# Designing a nanobody against bacterial S-adenosylmethionine decarboxylase proenzyme

Target sequence: MHSPILGRHLLLELYDCANDFLNDPAKIENGLQQVILAIGATAVQSVFHRFEPIGVSGVIVLAESHLTIHTWPEYRYAALDLFTCDSRIDYNQAEAAFKALFKAGRSEKTELKRGQMSHIQKQVI

Starting nanobody sequence: QVQLAESGGGLVQPGGSLRLSCSASGGTDDIFAMGWYRQAPGKQRELVASITMGPDPYTNYADSVKGRFTISRDNVEKRVYLEMNNLKPEDTAVYYCNAIDISSNYWGQGTQVTVSS

Folding the sequences together gives this model.
């Protein structure tokens, strides 16, 4: 059976984060690596940057595509996106794991379909 | 450092039931997931069930145990349980408690489950 889409994209809002590492790029990276492992994804490489005066942005390249985050510690808020080509990645599991990692009081997700095959013209050789 | 203690393994006949328990201690505030893995002789360790820690629990099960095993937790005491029903000989393994926090992945010493007549 072939998929009608190339990938899925989770846009995740984490509100009221009670964790103590929203401005710590190393702890954010380590925590995200643990969630990646827990949901059955595979990390390849990453880049994280701390902004002045506050906030962290980061990207983890996955074998399944990528995960990104940006934090606003002053608002106790983090925005994540998770893009996967592997349909076996459970986005409800991912949401629950990220929410638990950041000790968020509330989360909201939007899921997008990417690469709808009906919109993509096949290349024939 | 998180430490995990399992209990509840044993010998049971096919079709029987067991309940495994695991408690976490030693700096548990950042544990965001706990669960159970198993390893049979000559096999690789495999996930059995996991559950997220926090206000909104989410459970995940290996296909081979869906409908027979139930994971649950006590988030206050940092305990997880595995209710194992309709046990089969292929469920025979050492069962390991697992916990994951922001820095590490922790394992218990394991408890033997043997399903045999």
């Amino acid at each position: 059976m072939h998929s009608p889409i190339l990938g899925r994209h989770l846009l995740l809002e984490l509100y009221d984060c009670a964790n103590d590492f929203l401005n710590d790029p190393a702890k954010i990276e380590n925590g995200l690596q643990q969630v990646i492992l827990a949901i059955g994804a595979t990390a390849v490489q990453s880049v994280f940057h701390r902004f002045e005066p506050i906030g962290v942005s980061g990207v983890i390249v996955l074998a399944e595509s990528h995960l990104t985050i940006h934090t606003w510690p002053e608002y106790r808020y983090a925005a994540l996106d998770l893009f996967t080509c592997d349909s076996r990645i459970d986005y409800n599991q991912a949401e629950a794991a990220f929410k638990a990692l950041f000790k968020a009081g509330r989360s909201e997700k939007t899921e997008l379909k990417r690469g709808q095959m009906s919109h993509i013209q096949k290349q024939v050789i | 450092q998180v430490q995990l203690a399992e209990s509840g393994g044993g010998l049971v006949q096919p079709g029987g039931s067991l309940r495994l328990s695991c408690s976490a201690s030693g700096g548990t505030d950042d544990i965001f997931a706990m669960g159970w893995y198993r390893q049979a002789p000559g096999k690789q360790r495999e996930l059995v069930a996991s559950i997220t820690m926090g206000p909104d629990p989410y459970t995940n099960y290996a296909d081979s145990v869906k409908g027979r095993f139930t994971i649950s937790r006590d988030n206050v005491e940092k305990r997880v349980y595995l209710e194992m029903n309709n046990l089969k000989p292929e469920d025979t393994a050492v069962y390991y408690c697992n916990a994951i926090d922001i820095s590490s992945n922790y394992w218990g010493q394991g408890t033997q489950v043997t399903v045999s007549s």

The site is a largely helical face of the target, spanning Lys27 to Ala38 and Asn92 to Leu101, bordered by loop residues Phe21, Asp90 and Lys103. All structures and outcomes here are computed, not measured.

The starting nanobody engages it through three loops. In CDR1, Phe32 rests against target Gln34, Val35, Ala100 and Leu101, while Asp30 pairs with target Lys103. In CDR2, Thr52 and Tyr58 meet the stretch around target Ala96, and Asp56 pairs with target Lys99. In CDR3, Ile100 lies on target Gln34, and Ile102 on target Phe21, Lys27 and Leu101.

Nanobody numbering is sequential rather than by an antibody scheme. Each mutant is built on the best design so far and compared with it.

## p.Tyr58Phe/p.Ile102Leu

What happens when Tyr58 loses its hydroxyl and Ile102 becomes leucine? The mutant comes out far behind in the prediction, with no reliable binding arrangement. Tyr58 had hydrogen-bonded to target Asp90, which phenylalanine cannot do. Leucine branches at a different carbon and may fit less well where Ile102 met target Phe21, Lys27 and Leu101. Either change could be responsible.

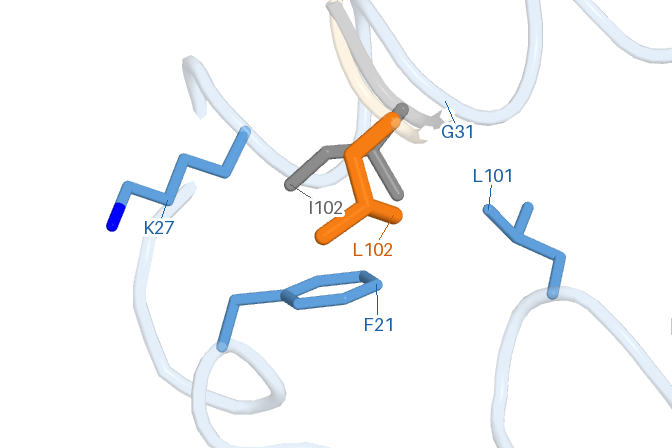
The p.Ile102Leu mutation, overlaid on the earlier pose near target Phe21, Lys27, Gly31 and Leu101, with the old side chain gray, the new one orange and target residues blue. Throughout, dashed lines are the polar contacts of just the one model drawn; the text follows the consensus of the predictions, so the two can differ.

## p.Phe32Asn/p.Asp56Ala

How do asparagine at 32 and alanine at 56 fare? Predicted affinity falls sharply, and the model settles on no convincing complex. A small polar amide replaces the ring that covered target Val35, Ala100 and Leu101, while alanine cannot keep the salt bridge to target Lys99. Both losses plausibly matter.

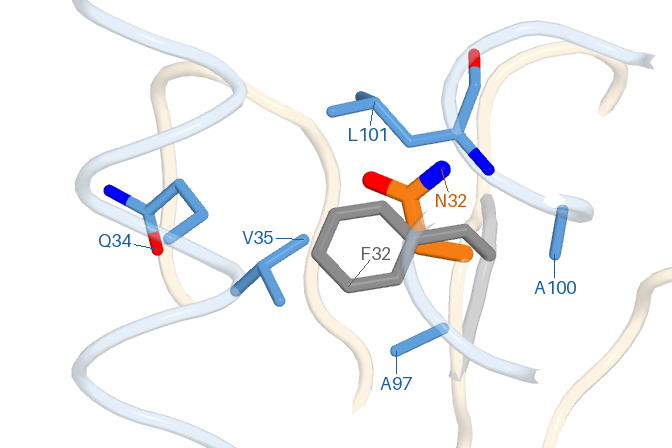
The p.Phe32Asn mutation, overlaid on the earlier pose beside target Gln34, Val35, Ala97, Ala100 and Leu101.

## p.Ala33His/p.Pro55Asp

What do histidine at 33 and aspartate at 55 do? The mutant is favored by the calculation and becomes the best design so far, so both mutations carry forward. Ala33 had no lasting contact, whereas the larger histidine reaches target Ala38. Position 55 stays clear of the target either way. The added packing may explain the gain, but an effect of Asp55 on loop shape or charge is also possible.

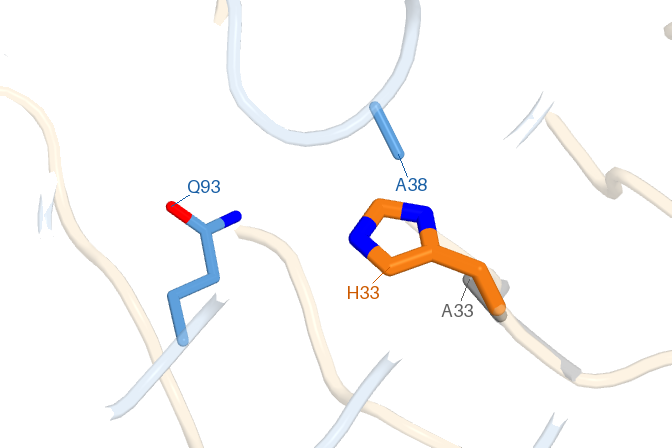
The p.Ala33His mutation with target Ala38 and Gln93.

## p.Tyr58Pro/p.Ser103Phe

What follows from proline at 58 and phenylalanine at 103? The modelled interface deteriorates badly. Tyr58 spanned target Asp90, Asn92, Gln93 and Ala96; proline keeps only Ala96, and the salt bridge from nanobody Asp56 to target Lys99 disappears too. Phe103 just grazes target Gln34, as serine did. This suggests that proline's rigid backbone disturbs CDR2.

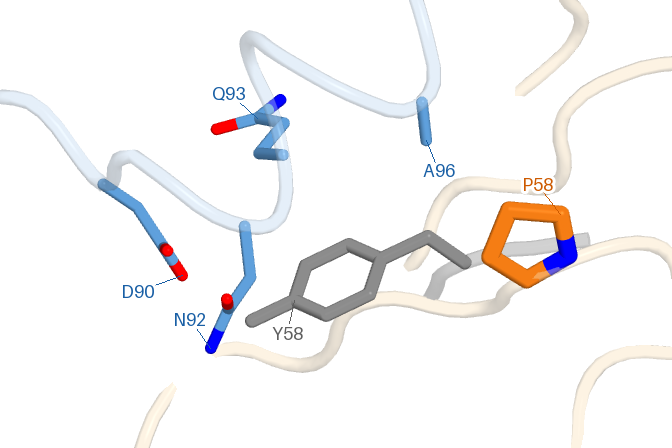
The p.Tyr58Pro mutation with target Asp90, Asn92, Gln93 and Ala96.

## p.Thr52Met/p.Ile102Val

How does the design respond to methionine at 52 and valine at 102? The predicted effect is negative. Met52 retains threonine's contacts with target Ala96 and Ala97, but the shorter Val102 loses target Phe21 and Lys27, keeping only Leu101. Nanobody Phe32 also slips off target Leu101, and Asp56 loses its salt bridge. A new backbone hydrogen bond from nanobody Ser103 to target Asn30 apparently cannot compensate.

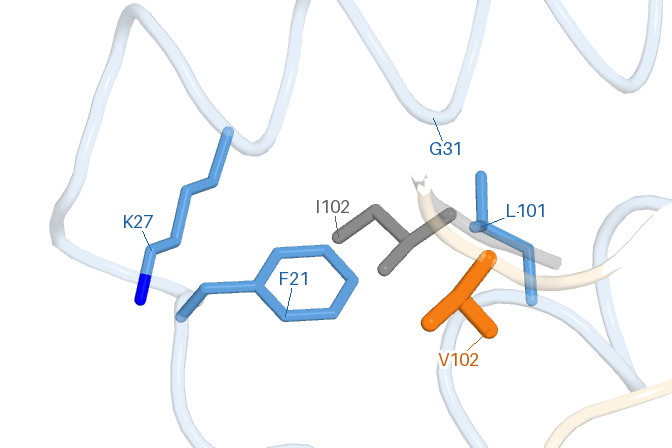
The p.Ile102Val mutation with target Phe21, Lys27, Gly31 and Leu101.

## p.Asp29Met/p.Ser103Leu

What if positions 29 and 103 both become hydrophobic? This mutant comes out behind in the prediction. Met29 only brushes target Lys103, like the aspartate it replaces. Leu103 gains a backbone hydrogen bond to target Asn30, but neighboring Ile102 loses its packing on target Leu101. Neither new side chain finds a nonpolar partner, so the shift in CDR3 may cost more than it returns.

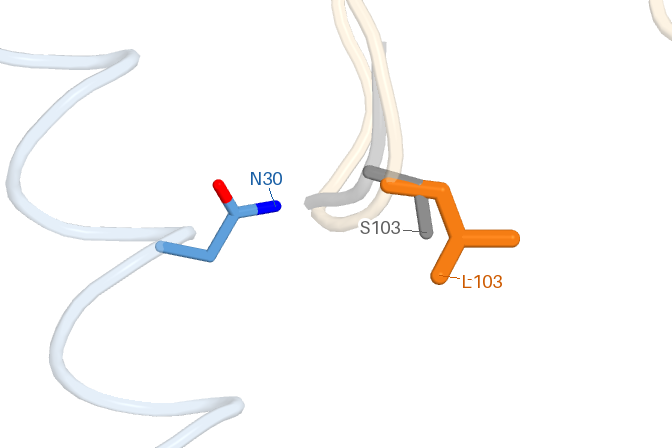
The p.Ser103Leu mutation with target Asn30.

## p.His33Leu/p.Asn105Phe

Where do leucine at 33 and phenylalanine at 105 leave the design? Predicted affinity holds about level, and neither is adopted. Leu33 nearly loses histidine's contact with target Ala38, while Phe105 adds target Gln34 to the Leu37 contact that asparagine made. Elsewhere, nanobody Ile102 gains packing on target Gly31, and Tyr58 stops packing on target Asp90. Gains and losses may cancel.

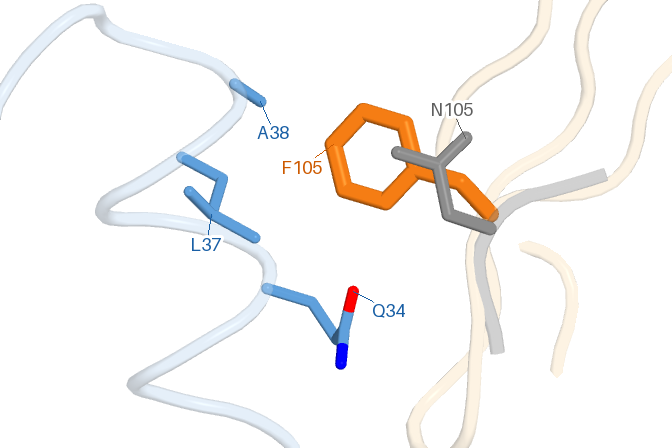
The p.Asn105Phe mutation with target Gln34, Leu37 and Ala38.

## p.Phe32Ser/p.Asn105Tyr

What comes of serine at 32 with tyrosine at 105? The calculation strongly disfavors the pair and finds no dependable placement. Serine is too small and polar to cover the target patch around Val35 and Leu101 as Phe32 did. Tyr105 replaces an asparagine lying on target Leu37, but a ring was already tolerated there, making position 32 the likelier cause.

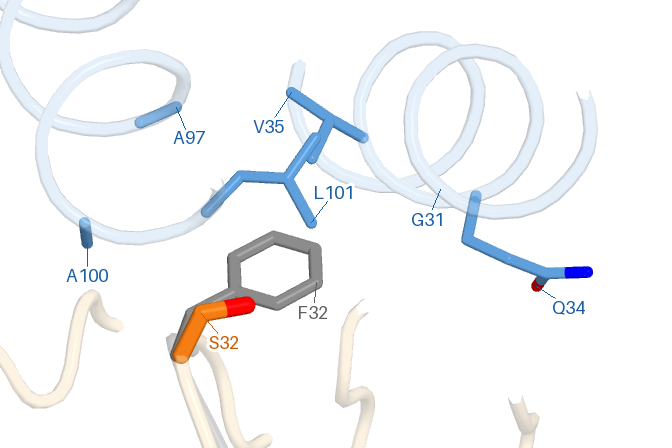
The p.Phe32Ser mutation with target Gly31, Gln34, Val35, Ala97, Ala100 and Leu101.

## p.Phe32Tyr/p.Asn105Arg

How do tyrosine at 32 and arginine at 105 perform? The predicted effect is strongly negative, and the binding arrangement is again uncertain. Tyrosine keeps the ring, but its hydroxyl may crowd the nonpolar patch or be buried without a partner. Arginine brings a charge to the position beside target Leu37 and could contribute. Still, all three mutants lacking Phe32 share this outcome.

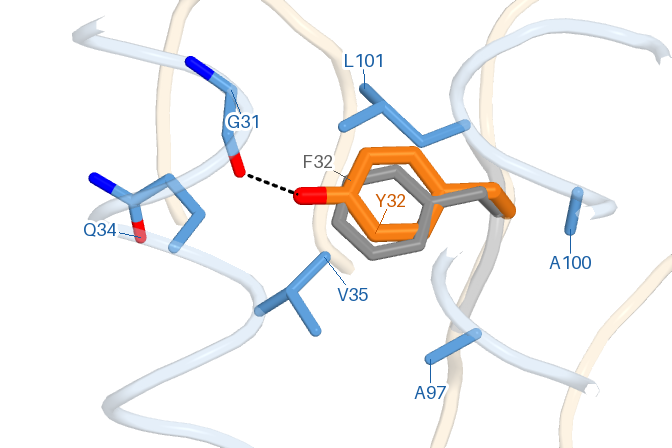
The p.Phe32Tyr mutation with target Gly31, Gln34, Val35, Ala97, Ala100 and Leu101.

## p.Asp30Gln/p.Thr52Phe

What is the effect of glutamine at 30 and phenylalanine at 52? Predicted affinity falls steeply. Neutral Gln30 gives up the salt bridge to target Lys103 and only skims that area. Phe52 keeps target Ala97 but trades Ala96 for Ala38 and Gln93, and nanobody Tyr58 no longer packs on target Asp90. Lost charge pairing and excess bulk are both reasonable explanations.

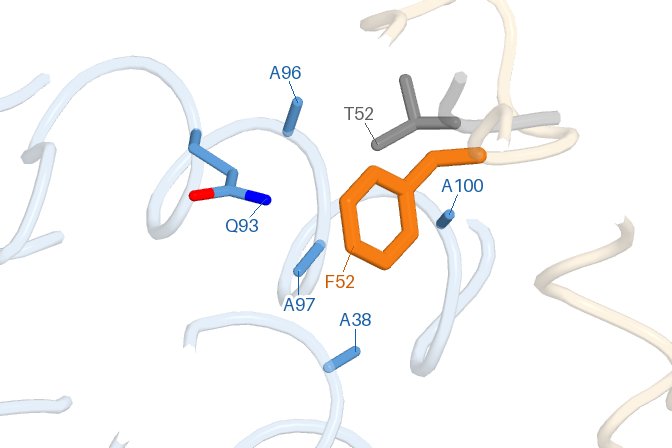
The p.Thr52Phe mutation with target Ala38, Gln93, Ala96, Ala97 and Ala100.

## p.Asp29Glu/p.Ser104Asn

What happens when the side chains at 29 and 104 grow but stay polar? The prediction hardly moves, and the best design so far stands. Glu29 makes a backbone hydrogen bond to target Lys103, which Asp29 scarcely reached. Asn104, like serine, is at the fringe of target Gln34. An exposed hydrogen bond competes with water, which may be why it adds so little.

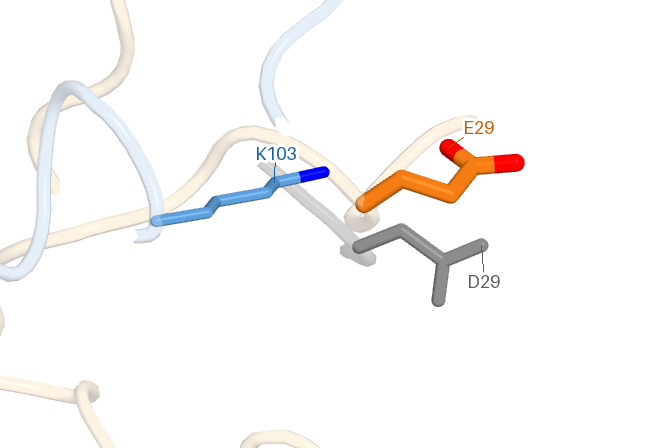
The p.Asp29Glu mutation with target Lys103.

## p.Asp29Glu/p.Ser104Gln

And glutamate at 29 with glutamine at 104? The calculation shows no real preference. This time Glu29 has only a glancing contact with target Lys103, and Gln104 remains as marginal to target Gln34 as serine was. The result is similar with or without the Glu29 hydrogen bond, suggesting that both positions are peripheral.

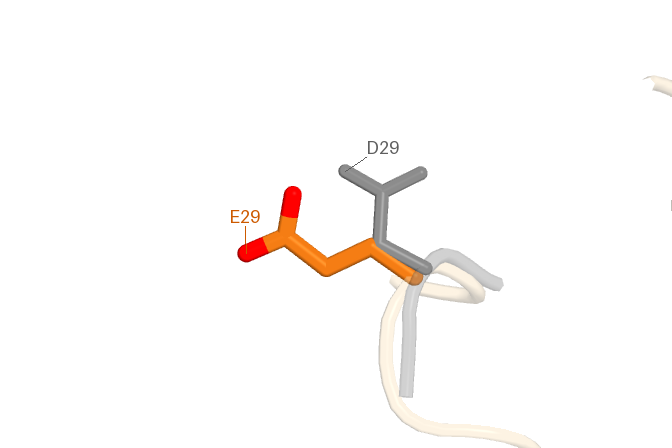
The p.Asp29Glu mutation, with no target residue near enough to be drawn.

## p.Thr52Ser/p.Ile100Val

What does trimming one carbon from both Thr52 and Ile100 do? The modelled interface deteriorates markedly. Ser52 keeps target Ala96 but loses Ala97, and Val100 keeps target Gln34 but loses Ala38. Alanines project very little from a helix, so the nanobody probably has to supply the reach, and both shortened side chains fall short.

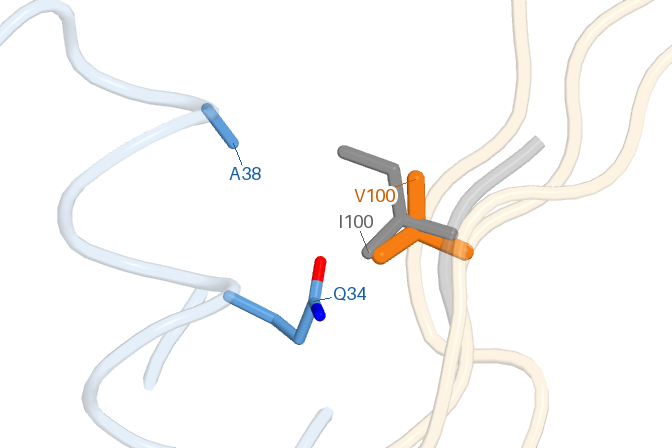
The p.Ile100Val mutation with target Gln34 and Ala38.

## p.His33Tyr/p.Asn105Ser

How do tyrosine at 33 and serine at 105 compare? The mutant comes out roughly even in the prediction and is not kept. Tyrosine rests on target Ala38 as histidine did, so either ring seems to serve. Ser105 leaves target Leu37 and merely brushes Gln34, which suggests that the Asn105 contact contributes little.

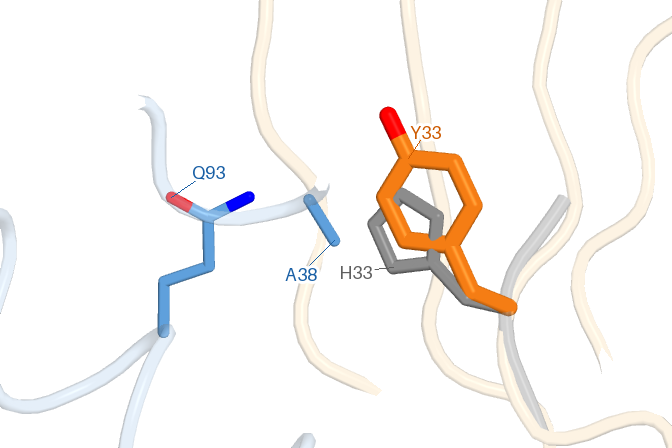
The p.His33Tyr mutation with target Ala38 and Gln93.

## p.Tyr58Thr/p.Ile100Met

What results from threonine at 58 and methionine at 100? The predicted effect is about neutral, so neither carries forward. Thr58 holds target Gln93 and Ala96 but loses Asn92 and Asp90, including the hydrogen bond. The longer Met100 adds target Leu37 to Gln34 and Ala38, perhaps offsetting that loss. The bond to Asp90 therefore looks dispensable, and its loss alone may not explain the earlier Phe58 mutant.

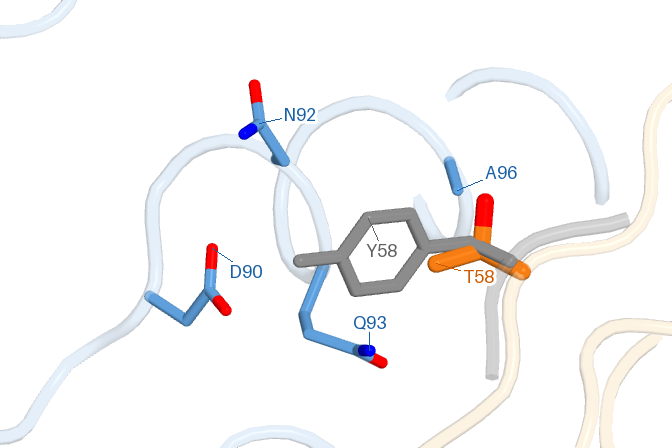
The p.Tyr58Thr mutation with target Asp90, Asn92, Gln93 and Ala96.

## p.Asp101Thr/p.Ile102Arg

How does the design take threonine at 101 and arginine at 102? The calculation disfavors it. Thr101, like aspartate, hardly meets target Gln34. Arg102 keeps isoleucine's packing on target Phe21 and Leu101, swaps Lys27 for Lys103, and forms a salt bridge with target Asp20. It also hydrogen-bonds to the target backbone at Gly31 and Leu101. However, its positive charge sits close to target Lys103, and repulsion plus the cost of shedding water may outweigh the new bonds.

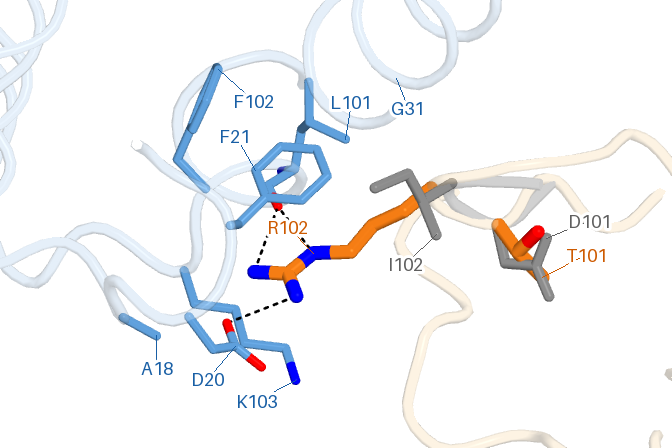
The p.Asp101Thr/p.Ile102Arg mutations with target Ala18, Asp20, Phe21, Gly31, Leu101, Phe102 and Lys103.

## p.Ile100Lys/p.Ile102Phe

What do lysine at 100 and phenylalanine at 102 bring? Predicted affinity rises, and both mutations are kept. Lys100 extends isoleucine's contacts with target Gln34 and Ala38 to Leu37, probably using its hydrocarbon stem, since no salt bridge appears. Phe102 gives up target Leu101 but lies against Phe21 and Lys27, with a backbone-to-backbone hydrogen bond to target Gly31. An uncharged ring plausibly suits that aromatic neighbor and lysine stem, though the credit cannot be divided between the mutations.

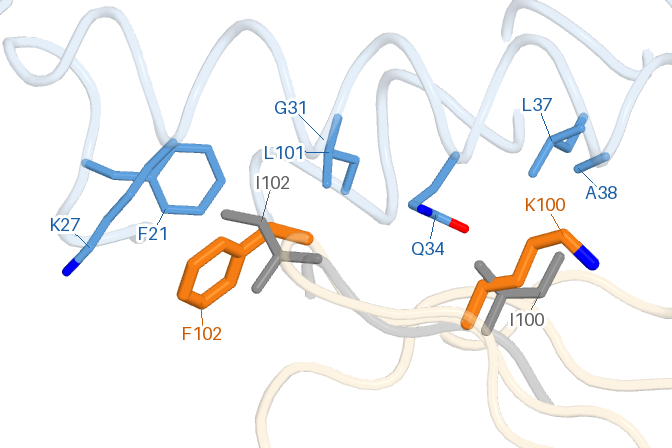
The p.Ile100Lys/p.Ile102Phe mutations with target Phe21, Lys27, Gly31, Gln34, Leu37, Ala38 and Leu101.

## The resulting design

The best design overall carries p.Ala33His/p.Pro55Asp/p.Ile100Lys/p.Ile102Phe. It comes out far ahead of the starting nanobody in the prediction, with a confidently modelled interface that also includes framework Asn60 against target Gln93.

Final nanobody sequence: QVQLAESGGGLVQPGGSLRLSCSASGGTDDIFHMGWYRQAPGKQRELVASITMGDDPYTNYADSVKGRFTISRDNVEKRVYLEMNNLKPEDTAVYYCNAKDFSSNYWGQGTQVTVSS

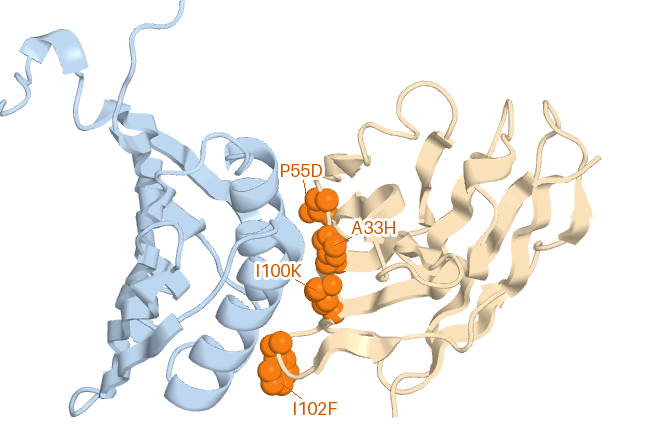
The final complex, with the target pale blue, the nanobody pale orange and side chains that differ from the start as orange spheres.

## What this target wants from a binder

Because the mutations came in pairs, preferences at single positions remain inferences. The predictions most consistently favor nanobody Phe32 on the patch formed by target Gln34, Val35, Ala100 and Leu101. They also favor a ring at 33 over target Ala38, threonine at 52 against target Ala96 and Ala97, a long side chain at 100 reaching target Leu37, and phenylalanine at 102 beside target Phe21 and Lys27.

Around this packing, they favor keeping nanobody Asp30 and Asp56 opposite target Lys103 and Lys99. Tyrosine suits position 58, although threonine is tolerated alongside Met100. Nanobody positions 29, 104 and 105 appear more permissive.

The predictions argue against polar replacements at 32, resizing Thr52, proline at 58, shortening 100 or 102, large hydrophobic residues at 103, and a positive charge near target Lys103. Overall, they favor close packing along the helices, flanked by matched charges, over simply adding hydrogen bonds.